# Side-chain substitutions in a minibinder against Imm1

The target was immunity protein Imm1 from Micromonosporaceae, possibly a single domain of it.

Target sequence: MSYIVSWDGPSAEEPDRGNEVPVSTAQELDLVLDRVNAQAAAENLPYAVQIHQPGRHGAIMIGIGHPERSFVDWLDRSQPHGSGNRYATDPDLPPVSEAIAFDFYGDWTEMPPERTRISPERAREAAREYLHTGQQPSLAWVAG

Starting binder sequence: SEKVELSYKQEKKLKKEFKENFEEIAEENGVEEALKEIVRAFFEALGEHEAEEAFGMTEEEFLEYAREAYKESPGFFLLSMFHIKKQFYYYN

A model of the two together, with the target as the first chain:
């Protein structure tokens, strides 16, 4: 079962197309995320990375490239109104004092500090869990 | 009609169009009117009762949320609204 990893970094084939890379294992996922992280470091430009399974309703977005903070958004495409959309928070990790921005679809977007209350390590763990289960990861979720 | 899986390139184009439409209305009629149009469109698309159940808010409450969210981060607000709008493309 393949998942598609997407982000708006330069594409070797078409610069304006963005990237779509299929992965099937946690090892393959981690290699792609390491590539995104290296690209973010080289450009000083963290990315929002979407991971979804073709033909399925759920998708996860995570932040890659900031050394201390990330985000995890669960997008429930089974509902046209977005009522199943959630973001993860770690109650032990305080909001940052200065908003962190990530590239979403080519738009540099400052995330509210409440949205980046999760570590890069936990965000990647959530992505691996999603790949293993096909289901919403086990995190503390907030509606939004 | 048949639902089509959107590619990343298609999502990016739709997000750009959504943002540009909002900015055009805001430039011509003011940000308040642009916010009202987004909120009204969501409530009309779902129906008032269904939207209130789905969002946990009345239309008036959602508009107040939108005002505050836009004030805090215009870019993130628009992204958040696009994520809702994007799901309509998967079902329409």
């Amino acid at each position: 079962m393949s998942y598609i990893v997407s982000w708006d970094g330069p594409s070797a084939e078409e610069p304006d197309r963005g990237n779509e890379v299929p992965v099937s294992t946690a090892q393959e996922l981690d290699l792609v995320l390491d590539r995104v992280n290296a690209q973010a470091a080289a450009e000083n430009l963290p990315y929002a990375v979407q991971i979804h399974q073709p033909g399925r309703h759920g998708a996860i977005m995570i932040g890659i490239g900031h050394p201390e903070r990330s985000f995890v958004d669960w997008l429930d495409r089974s509902q046209p109104h977005g009522s199943g959309n959630r973001y993860a928070t770690d109650p032990d990790l305080p909001p940052v004092s200065e908003a962190i921005a990530f590239d979403f679809y080519g738009d540099w977007t400052e995330m509210p500090p409440e949205r980046t209350r999760i570590s890069p390590e936990r965000a990647r763990e959530a992505a691996r869990e999603y790949l293993h289960t096909g289901q919403q990861p086990s995190l503390a979720w907030v509606a939004g | 009609s048949e639902k089509v899986e959107l590619s990343y390139k298609q999502e990016k184009k739709l997000k750009k169009e959504f943002k540009e439409n909002f900015e055009e209305i805001a430039e011509e009629n003011g940000v308040e009117e642009a916010l009202k149009e987004i909120v009204r469109a969501f409530f009309e698309a779902l129906g008032e009762h269904e939207a209130e159940e789905a969002f946990g808010m009345t239309e008036e409450e959602f508009l107040e949320y939108a005002r505050e969210a836009y004030k805090e981060s215009p870019g993130f607000f628009l992204l958040s609204m696009f994520h809702i709008k994007k799901q309509f493309y998967y079902y329409n």

All structures and binding outcomes described here were computed, and none was measured.

## Glu5 to Lys, Ser73 to Arg, Phe76 to Tyr, Leu79 to Ile

The variant ranked far worse than its parent, the starting design. Binder Glu5 had formed a salt bridge with target Arg77, which lysine might instead repel, and binder Leu79 had rested against target Phe104 and Tyr105. No reliable complex emerged to test either site.

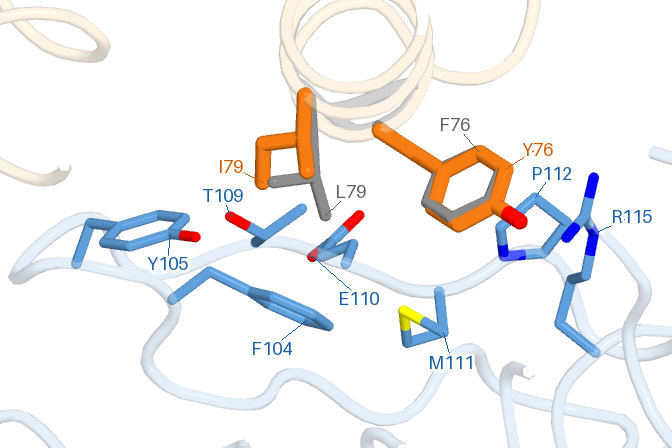
Phe76 to Tyr and Leu79 to Ile, overlaid on the parent's pose near target Phe104, Tyr105 and Met111, with old side chains gray, new ones orange and target residues blue. These views use one predicted model apiece and draw its polar contacts as dashes; the discussion ignores those that don't recur across predictions.

## Glu11 to Lys, Lys12 to Tyr, Phe88 to Val

Computed binding fell sharply, and the binder's placement became uncertain. In the parent, Glu11 had hydrogen-bonded to target Tyr105, Lys12 had paired with target Asp8, and Phe88 had touched target Pro80. Lysine cannot accept a hydrogen bond as glutamate does, and tyrosine lacks the charge for a salt bridge.

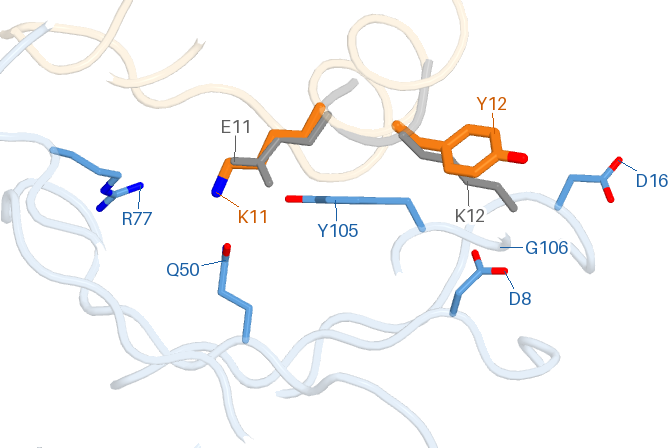
Lys12 to Tyr and Glu11 to Lys, overlaid on the parent's pose near target Asp8 and Tyr105.

## Lys19 to Arg, Phe82 to Glu, Tyr91 to Trp

These substitutions were expected to hurt badly, and they gave no dependable pose. Arginine preserved the charge that had paired binder Lys19 with target Asp107, but glutamate replaced a ring lying against target Tyr105. Tryptophan enlarged the side chain beside the target loop from Arg77 to Pro80. The individual effects remained unresolved.

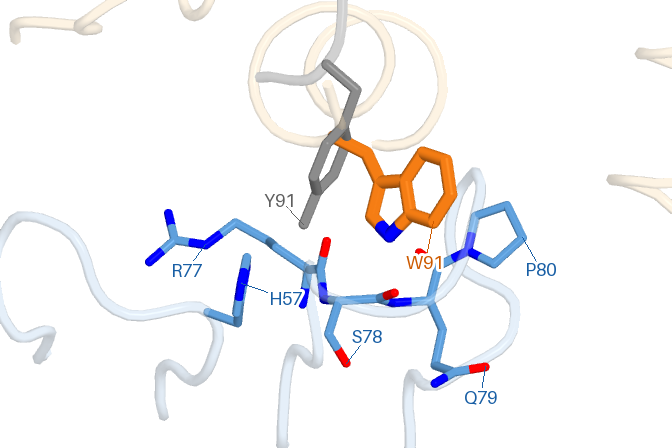
Tyr91 to Trp, with target His57 and Arg77 through Pro80.

## Lys3 to Tyr, Ser73 to Tyr, His83 to Tyr

Computed binding went up, and this variant became the parent. Binder Tyr3 reached target His57, where lysine had made no lasting contact. Tyr73 exchanged serine's hydrogen bond to the target Glu110 backbone for contact with target Met111, Pro112 and Pro113, a nonpolar patch suited to an aromatic face. Tyr83 lay against target Leu75, as histidine had. The added packing plausibly helped, although no single tyrosine could be credited.

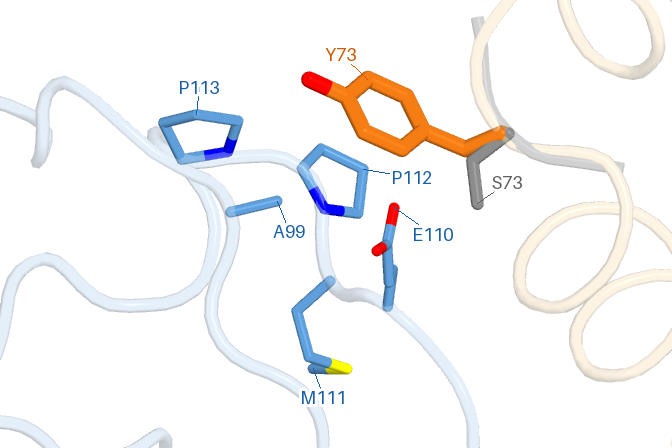
Ser73 to Tyr, with target Glu110, Met111, Pro112 and Pro113.

## Lys9 to Phe, Lys19 to Leu, Tyr73 to Pro, Tyr90 to Leu

This combination ranked far below the parent. Leucine at binder position 19 could not keep the salt bridge to target Asp107, and the rings that had met the target's Pro112 patch and Arg77 were gone. Proline also restricts the backbone. Without a trustworthy pose, these remained possible causes only.

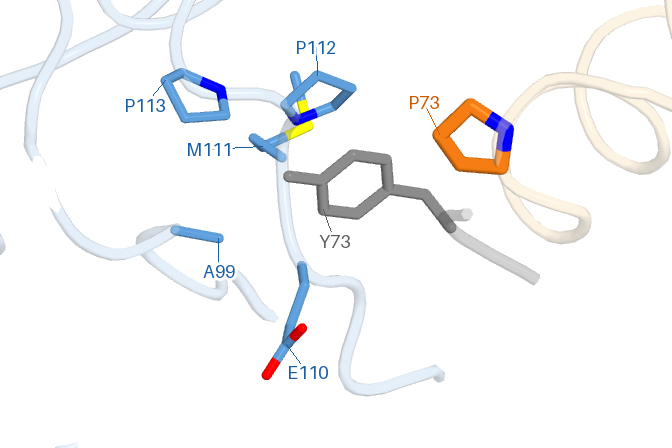
Tyr73 to Pro, with target Met111, Pro112 and Pro113.

## Tyr8 to Leu, Lys9 to Arg, Phe76 to Met

Predicted binding dropped steeply. Binder Leu8 kept a backbone hydrogen bond to target Glu20 but lost tyrosine's contacts with target Ser6, Trp7 and Asp8, including the hydrogen bonds to Asp8. Arg9 gained a salt bridge to target Glu14, while Met76 stayed on target Met111 and Pro112 but left Arg115. Leucine, shorter and without a hydroxyl, probably filled the tyrosine site poorly.

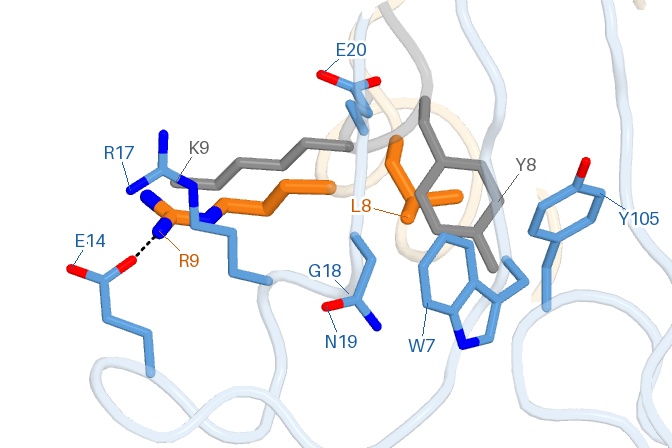
Tyr8 to Leu and Lys9 to Arg, with target Trp7, Glu14, Glu20 and Tyr105.

## Glu11 to Gln, Phe55 to Ile, Leu79 to Ala

The variant fell far down the ranking. Binder Gln11 still touched target Tyr105 but no longer hydrogen-bonded to it, perhaps because an amide is a weaker acceptor than a carboxylate. Ile55 lost contact with target His81, and Ala79 fell short of target Phe104 and Tyr105. The binder's Phe82 also left Tyr105, so that ring lost support from several sides.

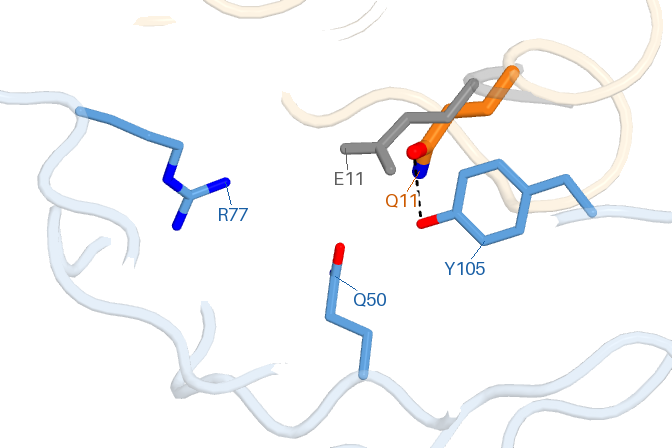
Glu11 to Gln, with target Gln50, Arg77 and Tyr105.

## Lys9 to Tyr, Leu46 to Asn, Phe55 to Met, Tyr83 to Glu

Computed binding was about unchanged, and the parent was retained. Binder Tyr9 lay more fully against target Arg17 than lysine had. Glu83 only grazed target Leu75 and its neighbours, and Met55 loosened its hold on target His81. Asn46 stayed beside His81, however, and binder Phe42 and Ala51 joined it. Gains may have offset losses.

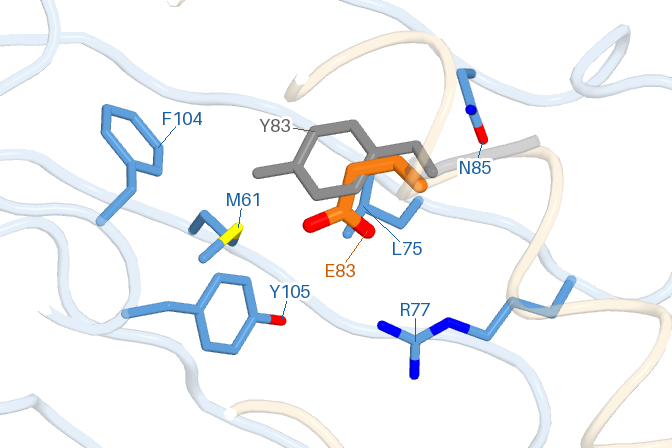
Tyr83 to Glu, with target Met61, Leu75, Arg77 and Tyr105.

## Tyr73 to Leu, Leu79 to Ile, Tyr83 to Arg, Gln87 to Ile

The set was expected to hurt severely, and no convincing complex was obtained. Binder Gln87 had hydrogen-bonded to the backbone of target Asp76 and Gln79, which an isoleucine side chain cannot do. Isoleucine also branches closer to the backbone than leucine and suits a helix less well, a possible cost at both 79 and 87.

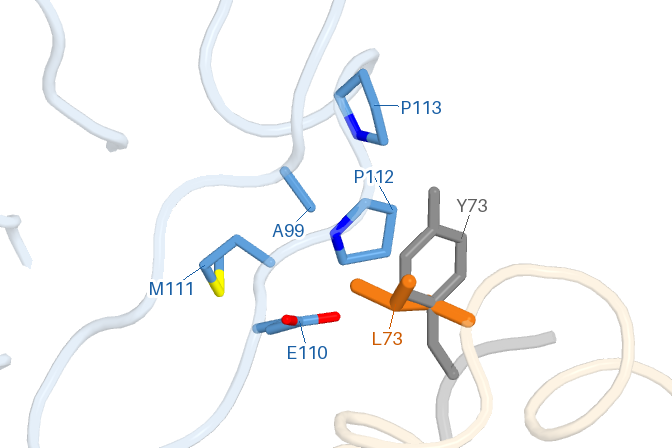
Tyr73 to Leu, with target Met111, Pro112 and Pro113.

## Phe55 to Thr, Leu79 to Tyr, Ile84 to Gly

A far worse ranking followed, with the binding mode left in doubt. Binder Phe55 and Ile84 had both touched target His81, and their replacements offered much less nonpolar surface. Glycine may also have loosened the helix, while tyrosine may have been too bulky for leucine's place beside target Phe104.

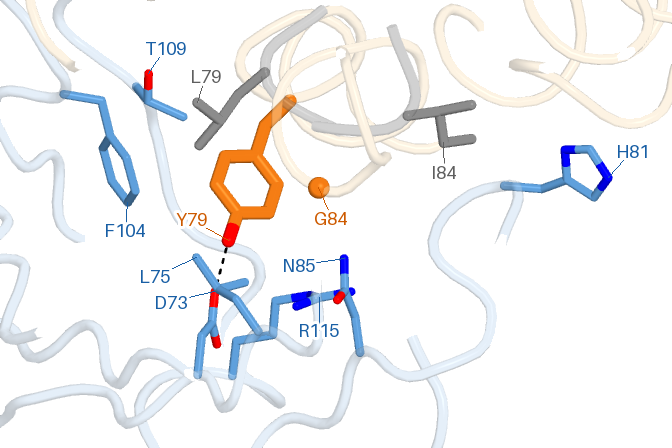
Leu79 to Tyr and Ile84 to Gly, with target Leu75, His81 and Phe104.

## Tyr8 to Phe, Lys19 to Leu, Phe76 to Val, Phe88 to Tyr

Computed binding went down by a wide margin, leaving no credible pose. Binder Phe8 retained the ring but lacked a hydroxyl for bonding to target Asp8. Leu19 removed the charge facing target Asp107, and Val76 offered less surface to target Met111 and Pro112. The hydroxyl's own worth could not be separated from these losses.

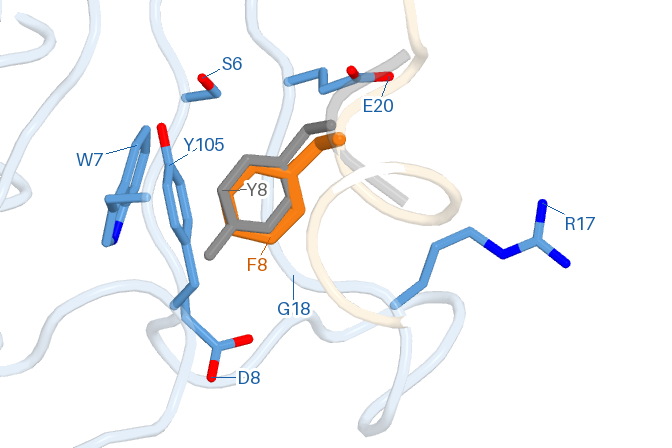
Tyr8 to Phe, with target Ser6, Trp7, Asp8 and Glu20.

## Tyr8 to Arg, Gly75 to Gln, Tyr83 to Trp, Tyr91 to Trp

The variant ranked much worse. Binder Arg8 bonded to target Ser6 and Glu20 but abandoned Trp7, Asp8 and Gly18, and binder Glu11 lost target Tyr105. Trp83 shifted from target Leu75 to Met61 and Phe104. Trp91 covered more of the target loop but lost the backbone bond to Ser78, and Gln75 merely brushed target Thr109, as glycine had. The new contacts apparently did not replace the old network.

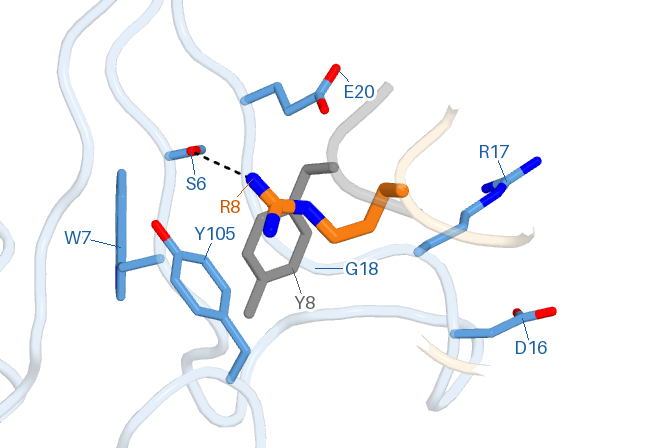
Tyr8 to Arg, with target Ser6, Trp7, Glu20 and Tyr105.

## Ser7 to Val, Glu11 to Ala, Ile84 to Ala

Predicted binding declined heavily, and the binder could not be placed reliably. Its Ser7 had only skimmed target Glu20. The alanines removed more definite interactions, Glu11's hydrogen bond to target Tyr105 and Ile84's contact with target His81, which made them plausible but unproven causes.

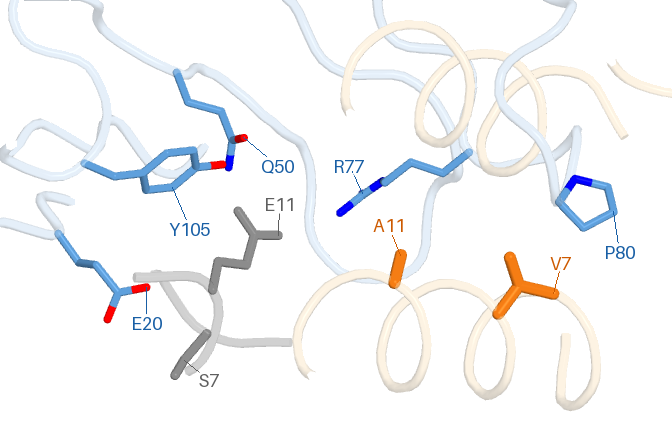
Glu11 to Ala and Ser7 to Val, overlaid on the parent's pose near target Glu20 and Tyr105.

## Ala54 to Glu, Tyr73 to Ser, Tyr83 to Leu, Lys86 to Arg

The ranking held roughly level, so the parent stayed. Binder Ser73 gave up the target's methionine and proline patch, and Leu83 left target Leu75. Meanwhile, Glu54 added a hydrogen bond to target His81, and Arg86, with its branched donor group, bonded to target Gln50 as well as Tyr105. These polar gains may have balanced the lost packing; neither tyrosine was indispensable here.

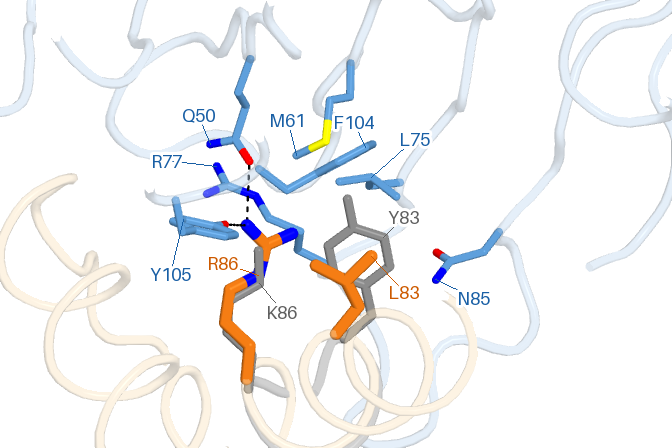
Lys86 to Arg and Tyr83 to Leu, with target Gln50, Leu75 and Tyr105.

## Ser7 to Ile, Lys9 to Ala, Phe82 to Trp, Phe88 to Leu

This group was expected to hurt greatly. Binder Ile7 and Ala9 lost light contacts with target Glu20 and Arg17, while Leu88 reached target His81. Trp82, despite its larger ring, failed to keep phenylalanine's contact with target Tyr105. Binder Glu5 and Tyr8 also lost hydrogen bonds to target His52 and Glu20, suggesting that the disturbance had spread.

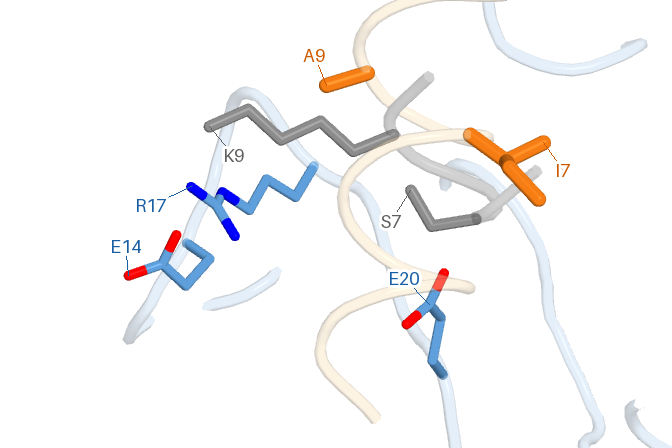
Lys9 to Ala and Ser7 to Ile, with target Glu14, Arg17 and Glu20.

## Glu5 to Asp, Glu11 to Met, Lys12 to Arg, Lys15 to Glu

Computed binding was far lower. Binder Glu15 put a negative charge beside target Asp107, probably turning a salt bridge into repulsion. The shorter Asp5 no longer reached target His52, and Met11 lost target Tyr105. Arg12 preserved the salt bridge to target Asp8 but not lysine's contact with Tyr105.

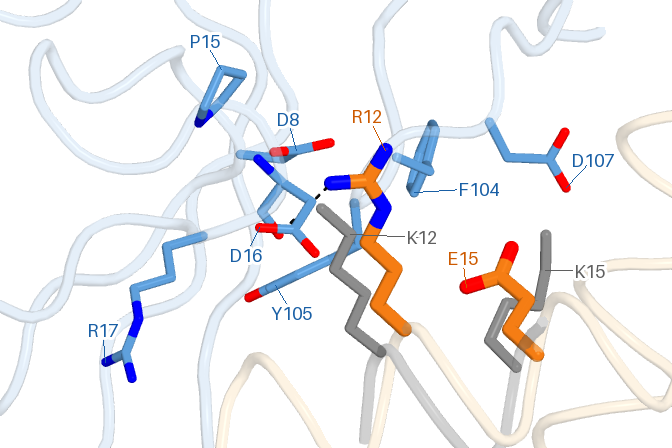
Lys12 to Arg and Lys15 to Glu, with target Asp8, Tyr105 and Asp107.

## Glu24 to Arg, Phe76 to His, Ser80 to Leu, Phe88 to Leu

The variant ranked better and replaced the parent. Binder His76 kept phenylalanine's contacts with target Met111, Pro112 and Arg115. Leu80 added contact with Arg115, whose long side chain offers some nonpolar surface. Leu88 settled against target Pro80, which phenylalanine had only grazed, and formed a backbone hydrogen bond with it.

Binder Tyr83 gained a hydrogen bond to target Asp73, and Ile84 left target His81. Like the glutamate before it, Arg24 made no lasting target contact. Leu88 had also appeared in a much poorer variant, so the gain could be assigned only to the combination.

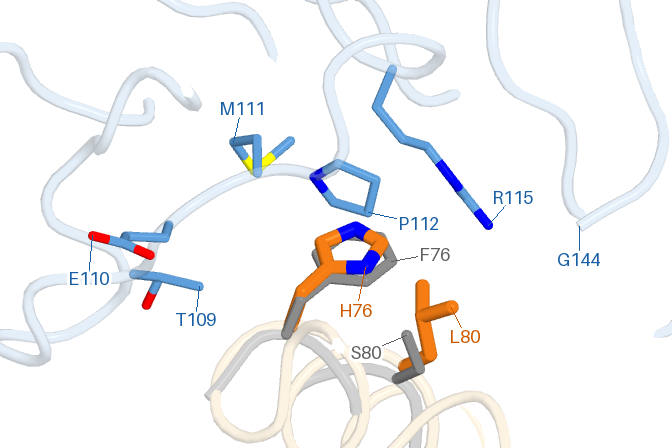
Phe76 to His and Ser80 to Leu, with target Met111, Pro112 and Arg115.

## What the predictions favored for Imm1

That last variant was the best overall, ranking far above the start with a confidently predicted interface. It carried Tyr3, Arg24, Tyr73, His76, Leu80, Tyr83 and Leu88.

Final binder sequence: SEYVELSYKQEKKLKKEFKENFERIAEENGVEEALKEIVRAFFEALGEHEAEEAFGMTEEEFLEYAREAYKEYPGHFLLLMFYIKKQLYYYN

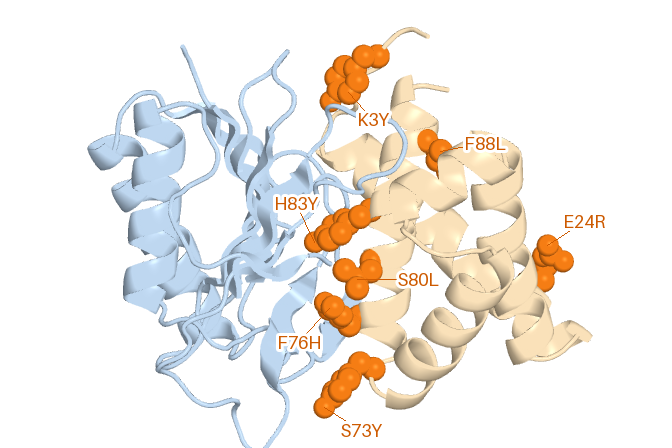
The final complex, with the target pale blue, the binder pale orange and side chains that differ from the start as orange spheres.

The predictions favored enclosing target Tyr105. The binder's first helix supplied Tyr8, which also hydrogen-bonded to target Asp8, and Glu11 as an acceptor. Its last helix supplied a medium-sized nonpolar Leu79 against target Phe104, an aromatic Phe82 and a donor at 86. Every variant altering position 8, 11, 79 or 82 ranked far worse, though always alongside other substitutions.

Complementary polar groups were also favored: binder Lys12 opposite target Asp8, Lys15 and Lys19 opposite target Asp107, and Glu5 long enough to reach target His52. Binder Gln87 and Tyr91 bonded to the backbone of the target loop around Arg77.

Improvement accompanied added packing on the target's Met111 to Arg115 stretch, by rings at binder positions 73 and 76 and leucine at 80, and on target Pro80, by leucine at 88. Positions 9, 46, 54, 55, 73 and 83 showed some latitude. The predictions argued against an acidic side chain facing target Asp107, against stripping the polar partners from target Asp8 and Tyr105, and against resizing the side chains that fitted beside target Phe104 and Tyr105.